Engineer: The target is a protein adenylyltransferase, or possibly one domain of it: MDTVTREAGGECARIIGILRRNKAYLEETYHVGSIGIFGSCRRGEEHEGSDVDILVEFSEVPGIFGFLRLERHLSEILGRSVDLVEKSALKPRIGHRILKEVIYI

The starting design is a 72-residue minibinder: DSAFLKYFYKNIKDKLGHYIRYYMKVLGVPTFDSAFKKLRKEMEENGIYVSDKEYKKMAKEGKKAVKEYMAN

The two are predicted to dock like this:
């Protein structure tokens, strides 16, 4: 409870809130199994125009059109450009660091 | 729906390596040729049809992009 992301910026907390409110819809419509935030937004280093880095796993893996439709949907509900990454596509070394930093919704 | 297809078509040249990598890494498709065939099939299922000439051009450019991407 005390380790909140609502510090001076508030943007990461806003994004987390939106994702939480939409999680059931994402699970039902896009087969999302897990979803989390990483990268500059997670670390509080975000700059204007930066992508929001989102990590996803699916309960049923979609084709590329389903994946891109999810990416676009996330961008629409966040009002931000989204860089969507599927967990199994992570490179081992970089993926290790991402997985330690990601905050799951 | 038509906005998504317009976005996809606009970005396919710049994103082709990423799309092929998705088929190969996430969906486990073993070769570029098989991944590219699946991409074309999925495009057609979504109403995006390319001529054989354009398909061959995309395949040539895509092989180069994926080779550079996978060589990391």
């Amino acid at each position: 409870m005390d380790t909140v992301t609502r510090e001076a910026g508030g943007e990461c907390a806003r994004i987390i809130g939106i994702l939480r409110r939409n999680k059931a819809y994402l699970e039902e419509t896009y087969h999302v199994g897990s979803i989390g935030i990483f990268g500059s937004c997670r670390r509080g280093e975000e700059h204007e125009g930066s992508d929001v880095d989102i990590l996803v796993e699916f309960s049923e893996v979609p084709g590329i059109f389903g994946f891109l439709r999810l990416e676009r949907h996330l961008s629409e509900i966040l009002g931000r450009s989204v860089d969507l990454v599927e967990k199994s596509a992570l490179k081992p070394r970089i993926g290790h660091r991402i997985l330690k930093e990601v905050i799951y919704i | 729906d038509s906005a998504f297809l317009k976005y996809f078509y606009k970005n396919i040249k710049d994103k082709l390596g990423h799309y092929i990598r998705y088929y190969m890494k996430v969906l486990g498709v073993p070769t570029f040729d098989s991944a590219f065939k699946k991409l074309r099939k999925e495009m057609e299922e979504n109403g995006i049809y390319v001529s054989d000439k354009e398909y061959k051009k995309m395949a040539k450019e895509g092989k180069k992009a994926v080779k550079e991407y996978m060589a990391n």

What does the site look like?

Analyst: A target helix presents hydrophobic Ile64, Phe65, Phe67 and Leu68 beside charged Arg69, Glu71 and Arg72. Nearby are a strand with Asp83 and Glu86 and loops with Val61, Pro62 and Ala89. The binder meets this surface mainly with its first two helices. All structures and binding effects here are computed predictions, not experimental results.

Engineer: The first mutant has two substitutions in binder helix 1, R21K and L27K. Arg21 hydrogen-bonds to the backbone of target Ala89, and Leu27 rests on target Val61. What happens?

Analyst: It ranks far worse than the start. Lys27 contacts target Val61 and Pro62, bonding to the former's backbone, but Lys21 hardly reaches Ala89. The lost bond or the charge beside Val61 could be responsible.

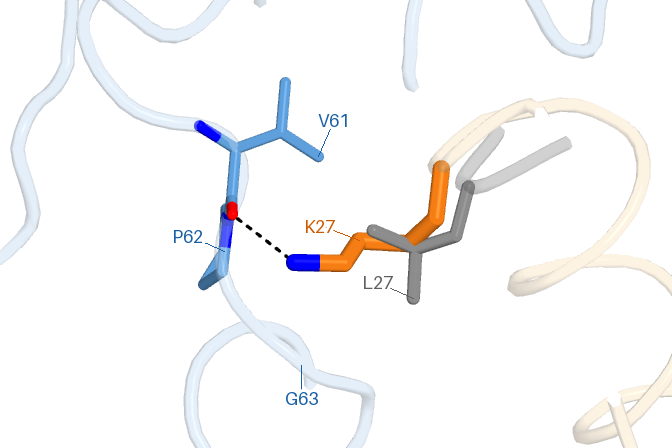
L27K is shown with the old side chain gray, the new one orange, and target Val61, Pro62 and Gly63 blue. These views use one predicted model apiece and draw its polar contacts as dashes; a bond that most other predictions lack is treated as absent in the text.

Engineer: What about D1S and F4Q? Asp1 grazes target Arg69, while Phe4, in helix 1, covers target Phe65, Leu68, Arg69 and Arg72.

Analyst: The ranking is about level, so the start stays. Ser1 has no stable contact and Gln4 keeps only Arg72. Binder Ile12 picks up Phe65 and Leu68, which may compensate.

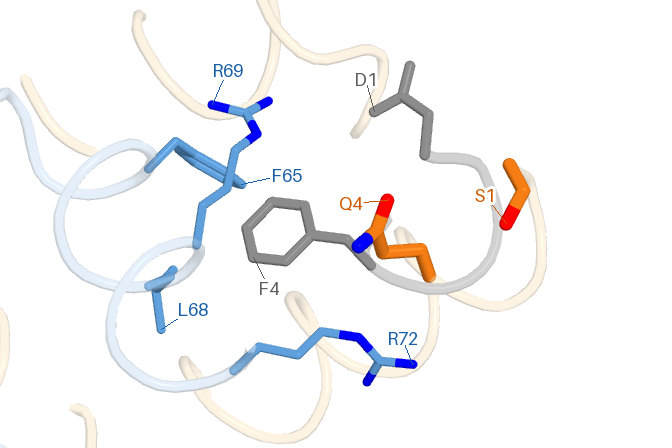
F4Q and D1S are shown with target Phe65, Leu68, Arg69 and Arg72.

Engineer: Next are F8L and Y22D, in helix 1. Phe8 touches target Phe65 and Leu68. Tyr22 lies against target Gly63, Ile64 and Phe67 and hydrogen-bonds to the Pro62 backbone.

Analyst: This mutant is a far poorer predicted binder. It cannot be placed reliably on the target, so contacts offer no explanation. A short acid replacing a ring on hydrophobic surface is a plausible cause.

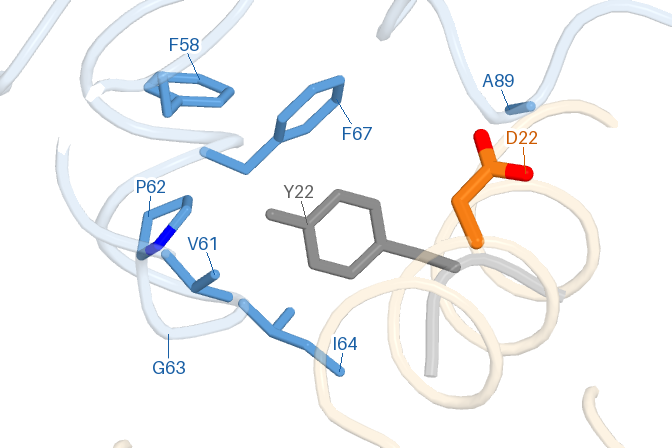
Y22D is shown with target Pro62, Gly63, Ile64 and Phe67.

Engineer: And K25I with N46W? Lys25 touches target Ala89. Asn46, in helix 2, touches target Phe65 and hydrogen-bonds to Arg69.

Analyst: Predicted affinity is lower. Both new residues keep those neighbours, but the Arg69 bond disappears, and binder Phe4 leaves target Arg72. Extra bulk may be a poor trade for that bond.

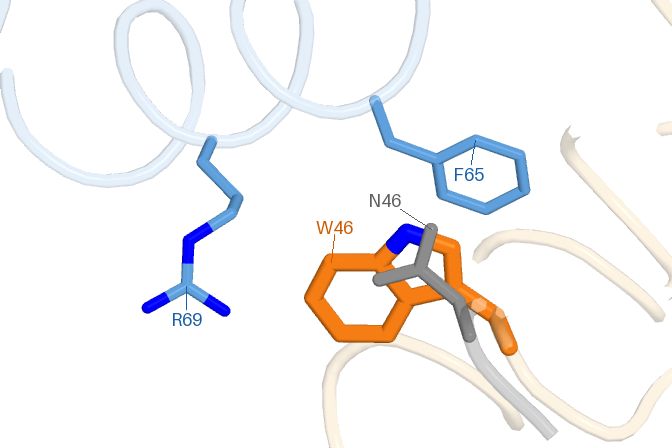
N46W is shown with target Phe65 and Arg69.

Engineer: How do F8E and H18K fare? Phe8 sits on target Phe65 and Leu68, and His18, further along helix 1, just brushes target Phe67.

Analyst: The mutant ranks better and becomes the best design so far. Glu8 keeps both contacts and adds a salt bridge to target Arg69. Lys18 lies along target Phe67, bridges to Glu71 and Asp83, and hydrogen-bonds to the Leu84 backbone. Both pair a charged tip with an opposite charge while their carbon stems can still pack, so either could supply the gain.

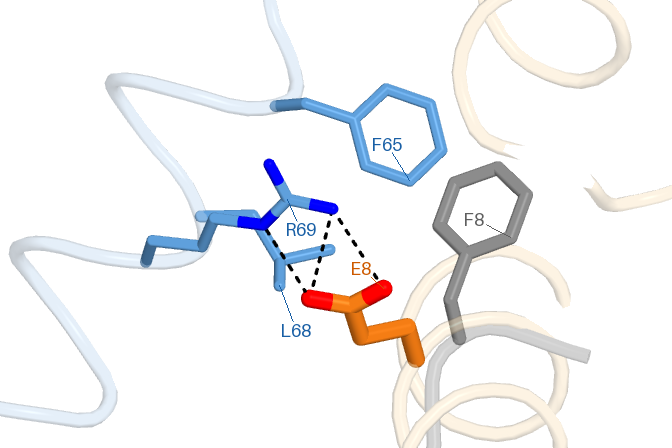
F8E is shown with target Phe65, Leu68 and Arg69.

Engineer: On that design, what of Y22F, E42Q and A71L? Tyr22 bonds to target Pro62. Glu42, in helix 2, hydrogen-bonds to the backbone of target Ile64 and Phe65. Binder Ala71, in helix 3, has no lasting contact.

Analyst: That is far inferior by the score. Phe22 still packs but lacks the hydroxyl for Pro62, Gln42 bonds only to Ile64, and Leu71 stays unengaged. The lost backbone bonds probably matter, though their effects are not separated.

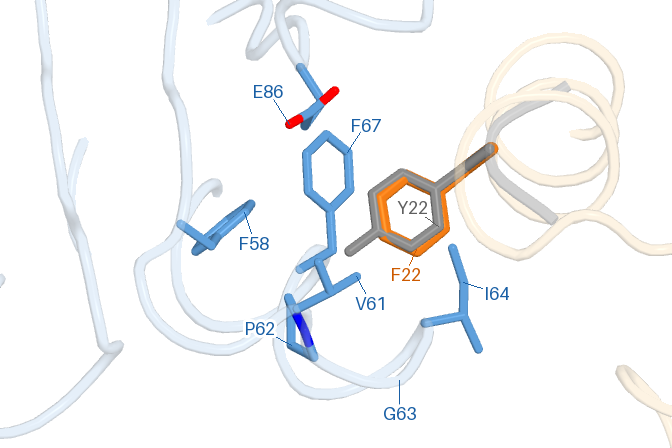
Y22F is shown with target Pro62, Ile64, Phe67 and Glu86.

Engineer: Consider E8Y, R21A and V26W. Glu8 bridges to target Arg69, Arg21 bonds to target Ala89, and Val26, late in helix 1, touches target Glu86.

Analyst: Predicted affinity is much lower, and no dependable binding arrangement emerges. Lost polar partners or crowding by tryptophan are possible reasons, but only guesses.

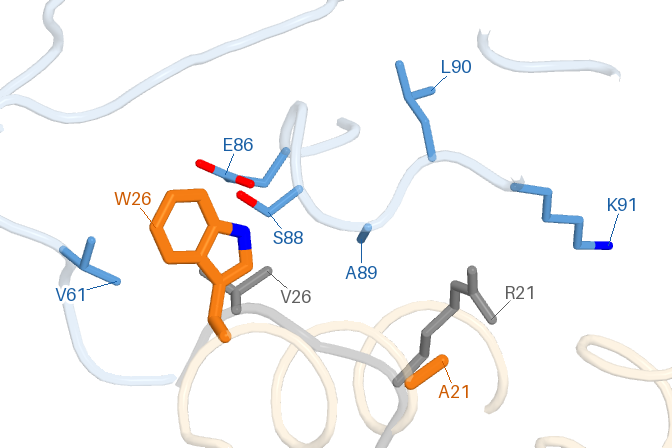
V26W and R21A are overlaid on the earlier design's pose near target Val61, Glu86 and Ala89.

Engineer: What do R21Y and N72Q do? Arg21 has that backbone bond to target Ala89, and the binder's terminal Asn72 has no regular partner.

Analyst: They give a better predicted binder, and both are carried forward. Tyr21 packs against Ala89, and Gln72 grazes target Lys91. A ring may suit this loop surface, but neither substitution is isolated.

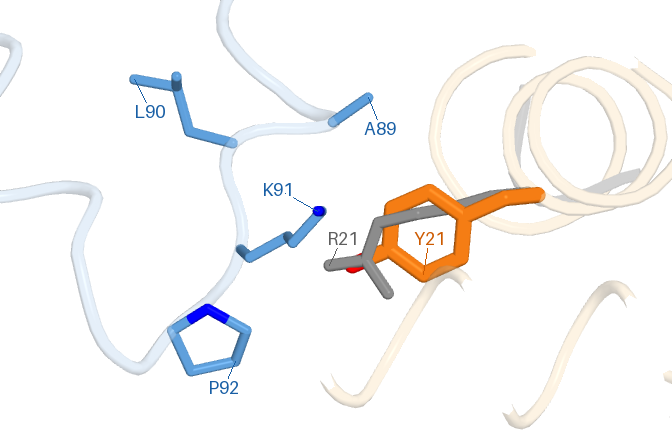
R21Y is shown with target Ala89, Leu90, Lys91 and Pro92.

Engineer: Now F4Q with Y22W. Phe4 here touches only target Arg72. Tyr22 contacts target Ile64, Phe67 and Glu86 and bonds to Pro62.

Analyst: It ranks far worse than the best design so far. Gln4 skims target Arg69. Trp22 spreads over target Val61 through Ile64 and Phe67 but loses the Pro62 bond. Since F4Q appears in an earlier neutral mutant, losing tyrosine is the likelier cause.

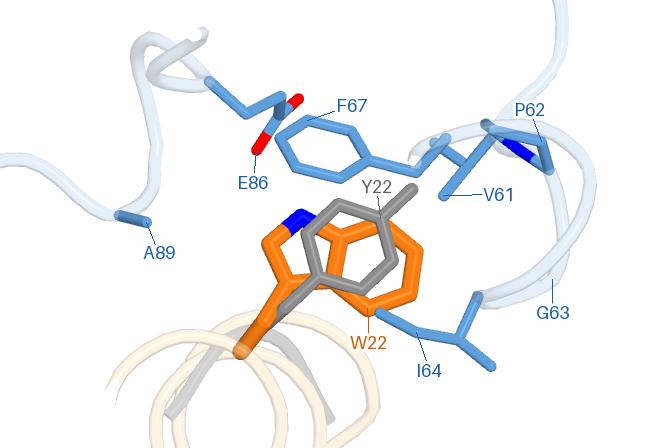
Y22W is shown with target Val61, Pro62, Ile64 and Phe67.

Engineer: And F4Q with M43L? Phe4 again starts on target Arg72, and Met43, in helix 2, on target Phe65.

Analyst: Predicted affinity is essentially unchanged, and neither is kept. Gln4 makes only glancing contacts, while Leu43 still meets Phe65. The Phe4 ring seems dispensable, and leucine an adequate stand-in for methionine.

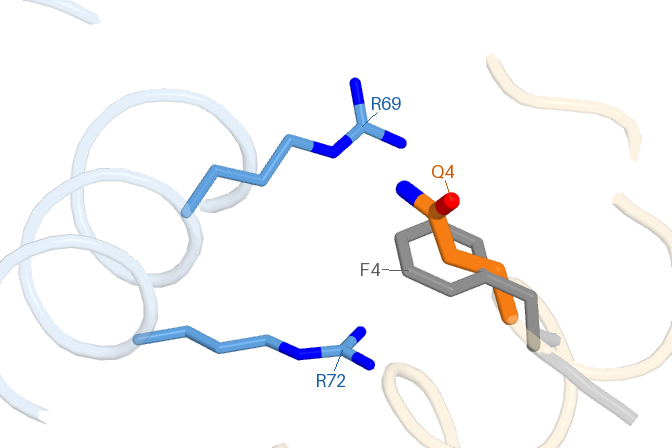
F4Q is shown with target Arg69 and Arg72.

Engineer: What about Y19L and N46Y? Tyr19, in helix 1, touches target Ile64, Phe67 and Leu68 and hydrogen-bonds to Glu71. Asn46 meets target Phe65 and bonds to Arg69.

Analyst: The mutant is comparable by the score and is not adopted. Leu19 keeps Ile64 and Leu68, Tyr46 keeps Phe65, and both bonds go. New packing of binder Leu39 against Ile64 may offset that.

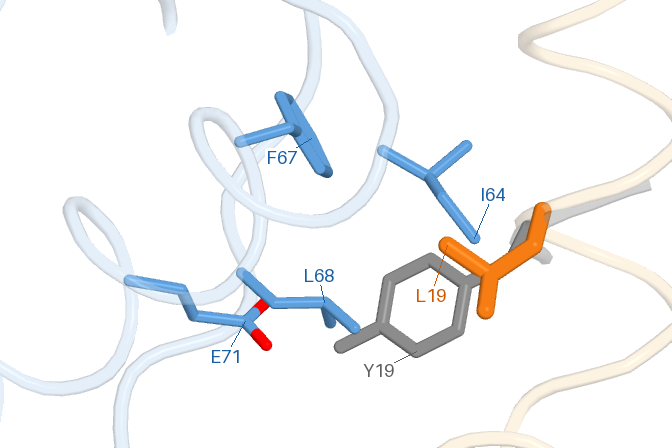
Y19L is shown with target Ile64, Phe67, Leu68 and Glu71.

Engineer: Take Y7D and V26N, at opposite ends of helix 1. Tyr7 leans on target Arg72, and Val26 on target Glu86 and Ala89.

Analyst: The result is a much poorer predicted binder. Asp7 scarcely reaches Arg72, and binder Glu8 leaves target Leu68. Asn26 hydrogen-bonds to target Glu86 and Ser88, but that may not repay the lost packing or the cost of stripping water from its amide.

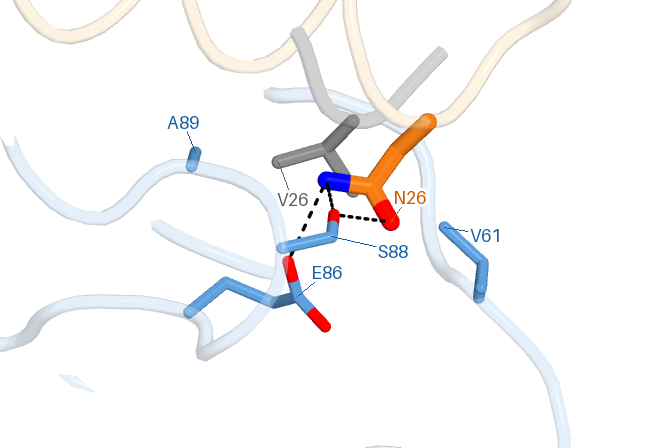
V26N is shown with target Val61, Glu86, Ser88 and Ala89.

Engineer: How about E8Y and M43V? Both original residues touch target Phe65, and Glu8 also meets Leu68 and now bridges to target Arg69 and Arg72.

Analyst: It ranks worse. Both keep their hydrophobic partners, and Tyr8 bonds to the Leu68 backbone. However, the arginine bridges vanish, as does one from binder Lys15 to target Glu71. Lost charge pairing is a likely cause, though the smaller valine may contribute.

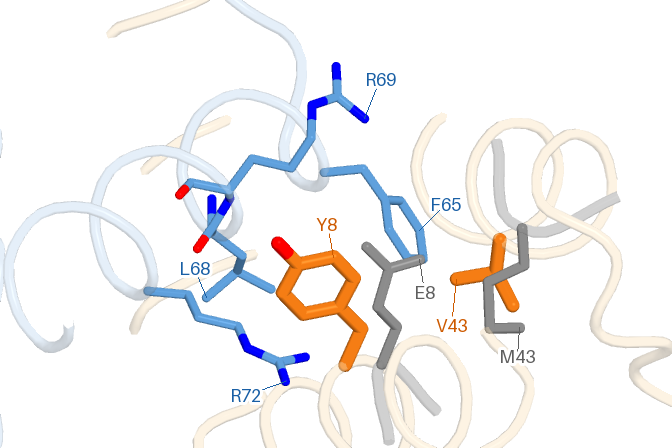
E8Y and M43V are shown with target Phe65, Leu68, Arg69 and Arg72.

Engineer: Next come K18I, Y22N and L39K. Lys18 bridges to target Glu71 and Asp83, Tyr22 bonds to target Pro62, and Leu39, in helix 2, grazes target Ile64.

Analyst: By the score it is far inferior, with a placement too uncertain to read contacts from. Removing both the charge at 18 and the ring at 22 plausibly costs two anchors.

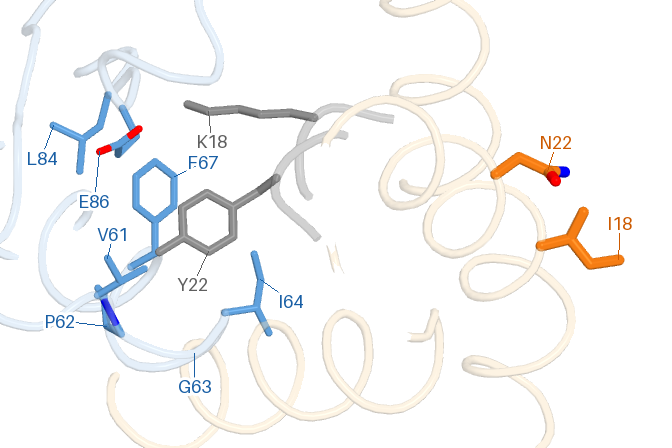
Y22N and K18I are overlaid on the earlier design's pose near target Pro62, Ile64, Phe67 and Leu84.

Engineer: What happens with E8F, K18H and Y21R? Glu8 and Lys18 hold their salt bridges, and Tyr21 rests on target Ala89.

Analyst: Predicted affinity is far lower. Phe8 packs without bridging, His18 only brushes target Phe67, and Arg21 regains its Ala89 bond. This is the starting sequence plus N72Q, so the three reverted positions together appear to account for much of the progress.

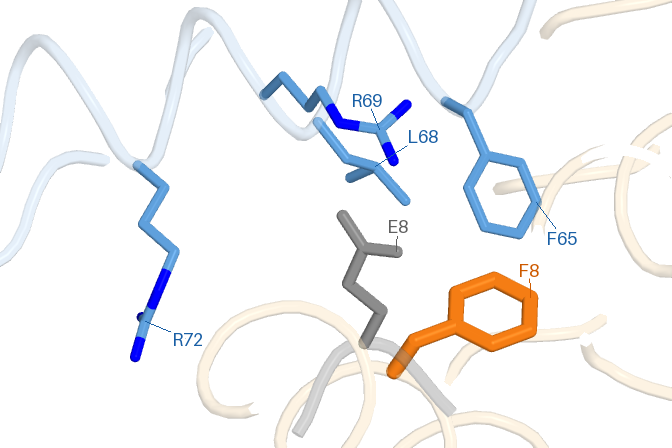
E8F is shown with target Phe65, Leu68, Arg69 and Arg72.

Engineer: And E8F with G17A? Glu8 pairs with target Arg69 and Arg72, while Gly17, in helix 1, has no stable target contact.

Analyst: This mutant is inferior by the score. Phe8 retains target Phe65 and Leu68 without the bridges, and binder Ile12 and Lys15 lose contacts. Ala17 stays unengaged, which points to the glutamate's loss, though an indirect alanine effect remains possible.

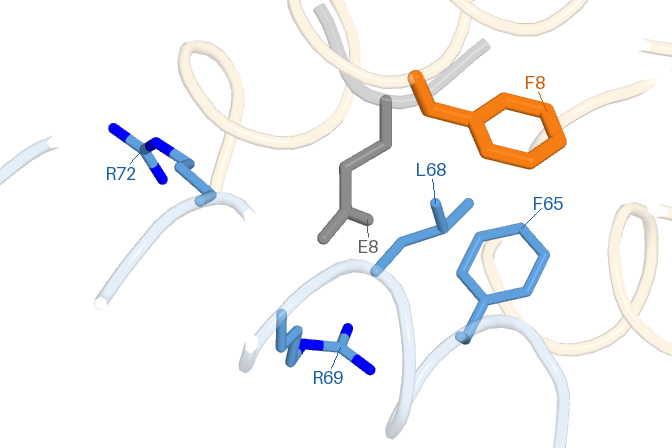
E8F is shown beside target Phe65, Leu68, Arg69 and Arg72.

Engineer: What of Y7W and Y21V? The tyrosines touch target Arg72 and Ala89, respectively.

Analyst: It ranks about the same, so the best design so far stands. Trp7 reaches target Leu68 as well as Arg72, while Val21 hardly meets Ala89. A gain and a loss may cancel.

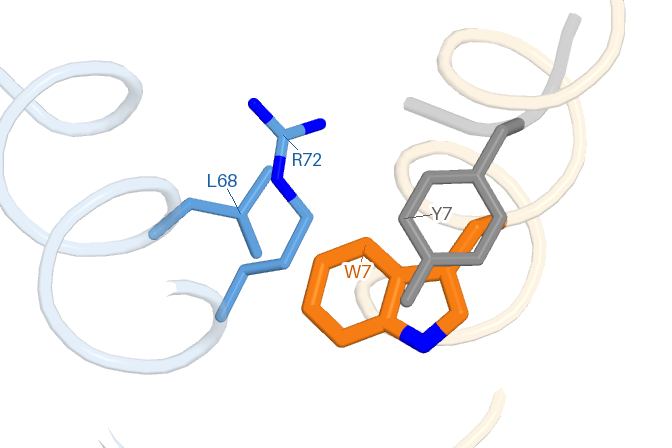
Y7W is shown with target Leu68 and Arg72.

Engineer: How do D1S, K13Q and Y23I fare? Asp1 and Lys13 have no persistent target contacts, and Tyr23, in helix 1, touches target Ile64.

Analyst: Predicted affinity is higher, and all three are kept. Ser1 and Gln13 remain unengaged, Ile23 still meets Ile64, and binder Gln72 now packs against and hydrogen-bonds to target Lys91, replacing a bond from binder Tyr69. Isoleucine may fit better, but the contacts do not settle the cause.

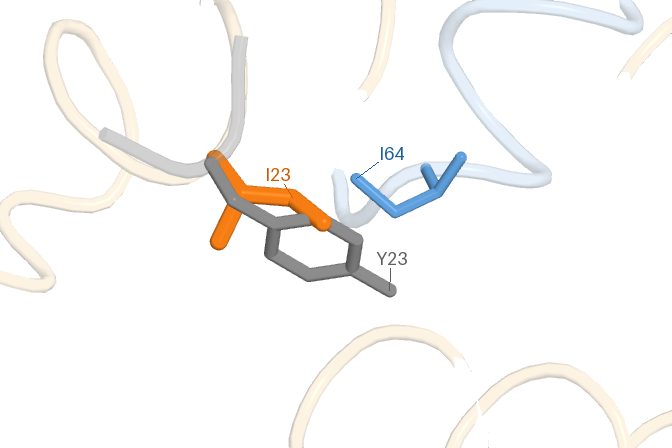
Y23I is shown with target Ile64.

Engineer: And I23L with E42I? Ile23 touches target Ile64. Glu42 lies against target Gly63, Ile64 and Phe65, bonding to the Ile64 backbone.

Analyst: That ranks far worse. Leu23 only grazes Ile64, and Ile42 touches it without a bond. Glutamate probably suits the exposed backbone amides at the start of the target helix, which isoleucine cannot satisfy. Looser packing at 23 may add to the loss.

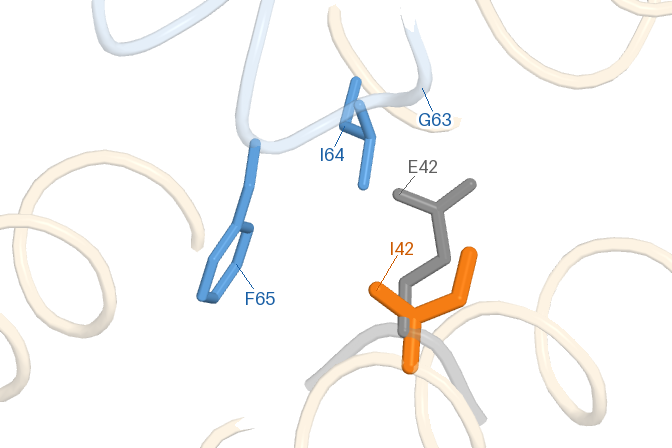
E42I is shown with target Gly63, Ile64 and Phe65.

Engineer: Which design is best overall?

Analyst: The one carrying D1S, F8E, K13Q, H18K, R21Y, Y23I and N72Q. It ranks far better than the start and has a confidently predicted interface: SSAFLKYEYKNIQDKLGKYIYYIMKVLGVPTFDSAFKKLRKEMEENGIYVSDKEYKKMAKEGKKAVKEYMAQ

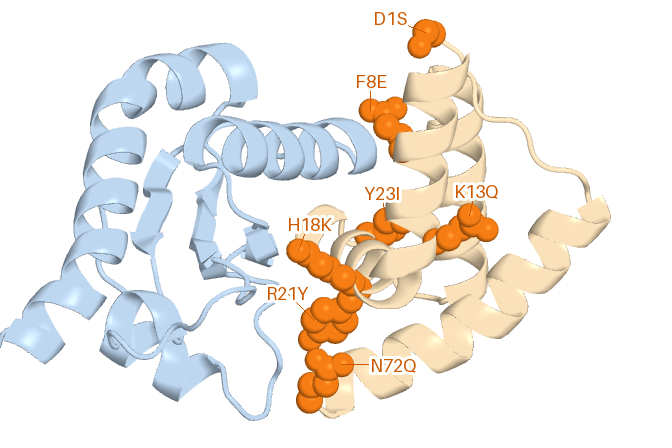
The final complex is shown with the target pale blue, the binder pale orange, and side chains that differ from the start as orange spheres.

Engineer: So what does this target want from a binder?

Analyst: The predictions favor covering target Ile64, Phe65, Phe67 and Leu68 while pairing the surrounding charges. That means glutamate at binder position 8, facing target Arg69, and lysine at 18, facing target Glu71 and Asp83. They also favor binder Tyr22 and Glu42, which combine packing with bonds to the target backbone. Every mutant replacing either ranks far worse, although each has other substitutions too.

Binder Tyr21, Ile23 and Val26 supply packing in the favored design, with less certain individual roles, while positions 4, 19 and 43 appear more tolerant. The predictions argue against trading Glu8 for an aromatic ring, giving up the backbone bonds at 22 and 42, or swapping central packing residues for short polar ones, even when new hydrogen bonds appear.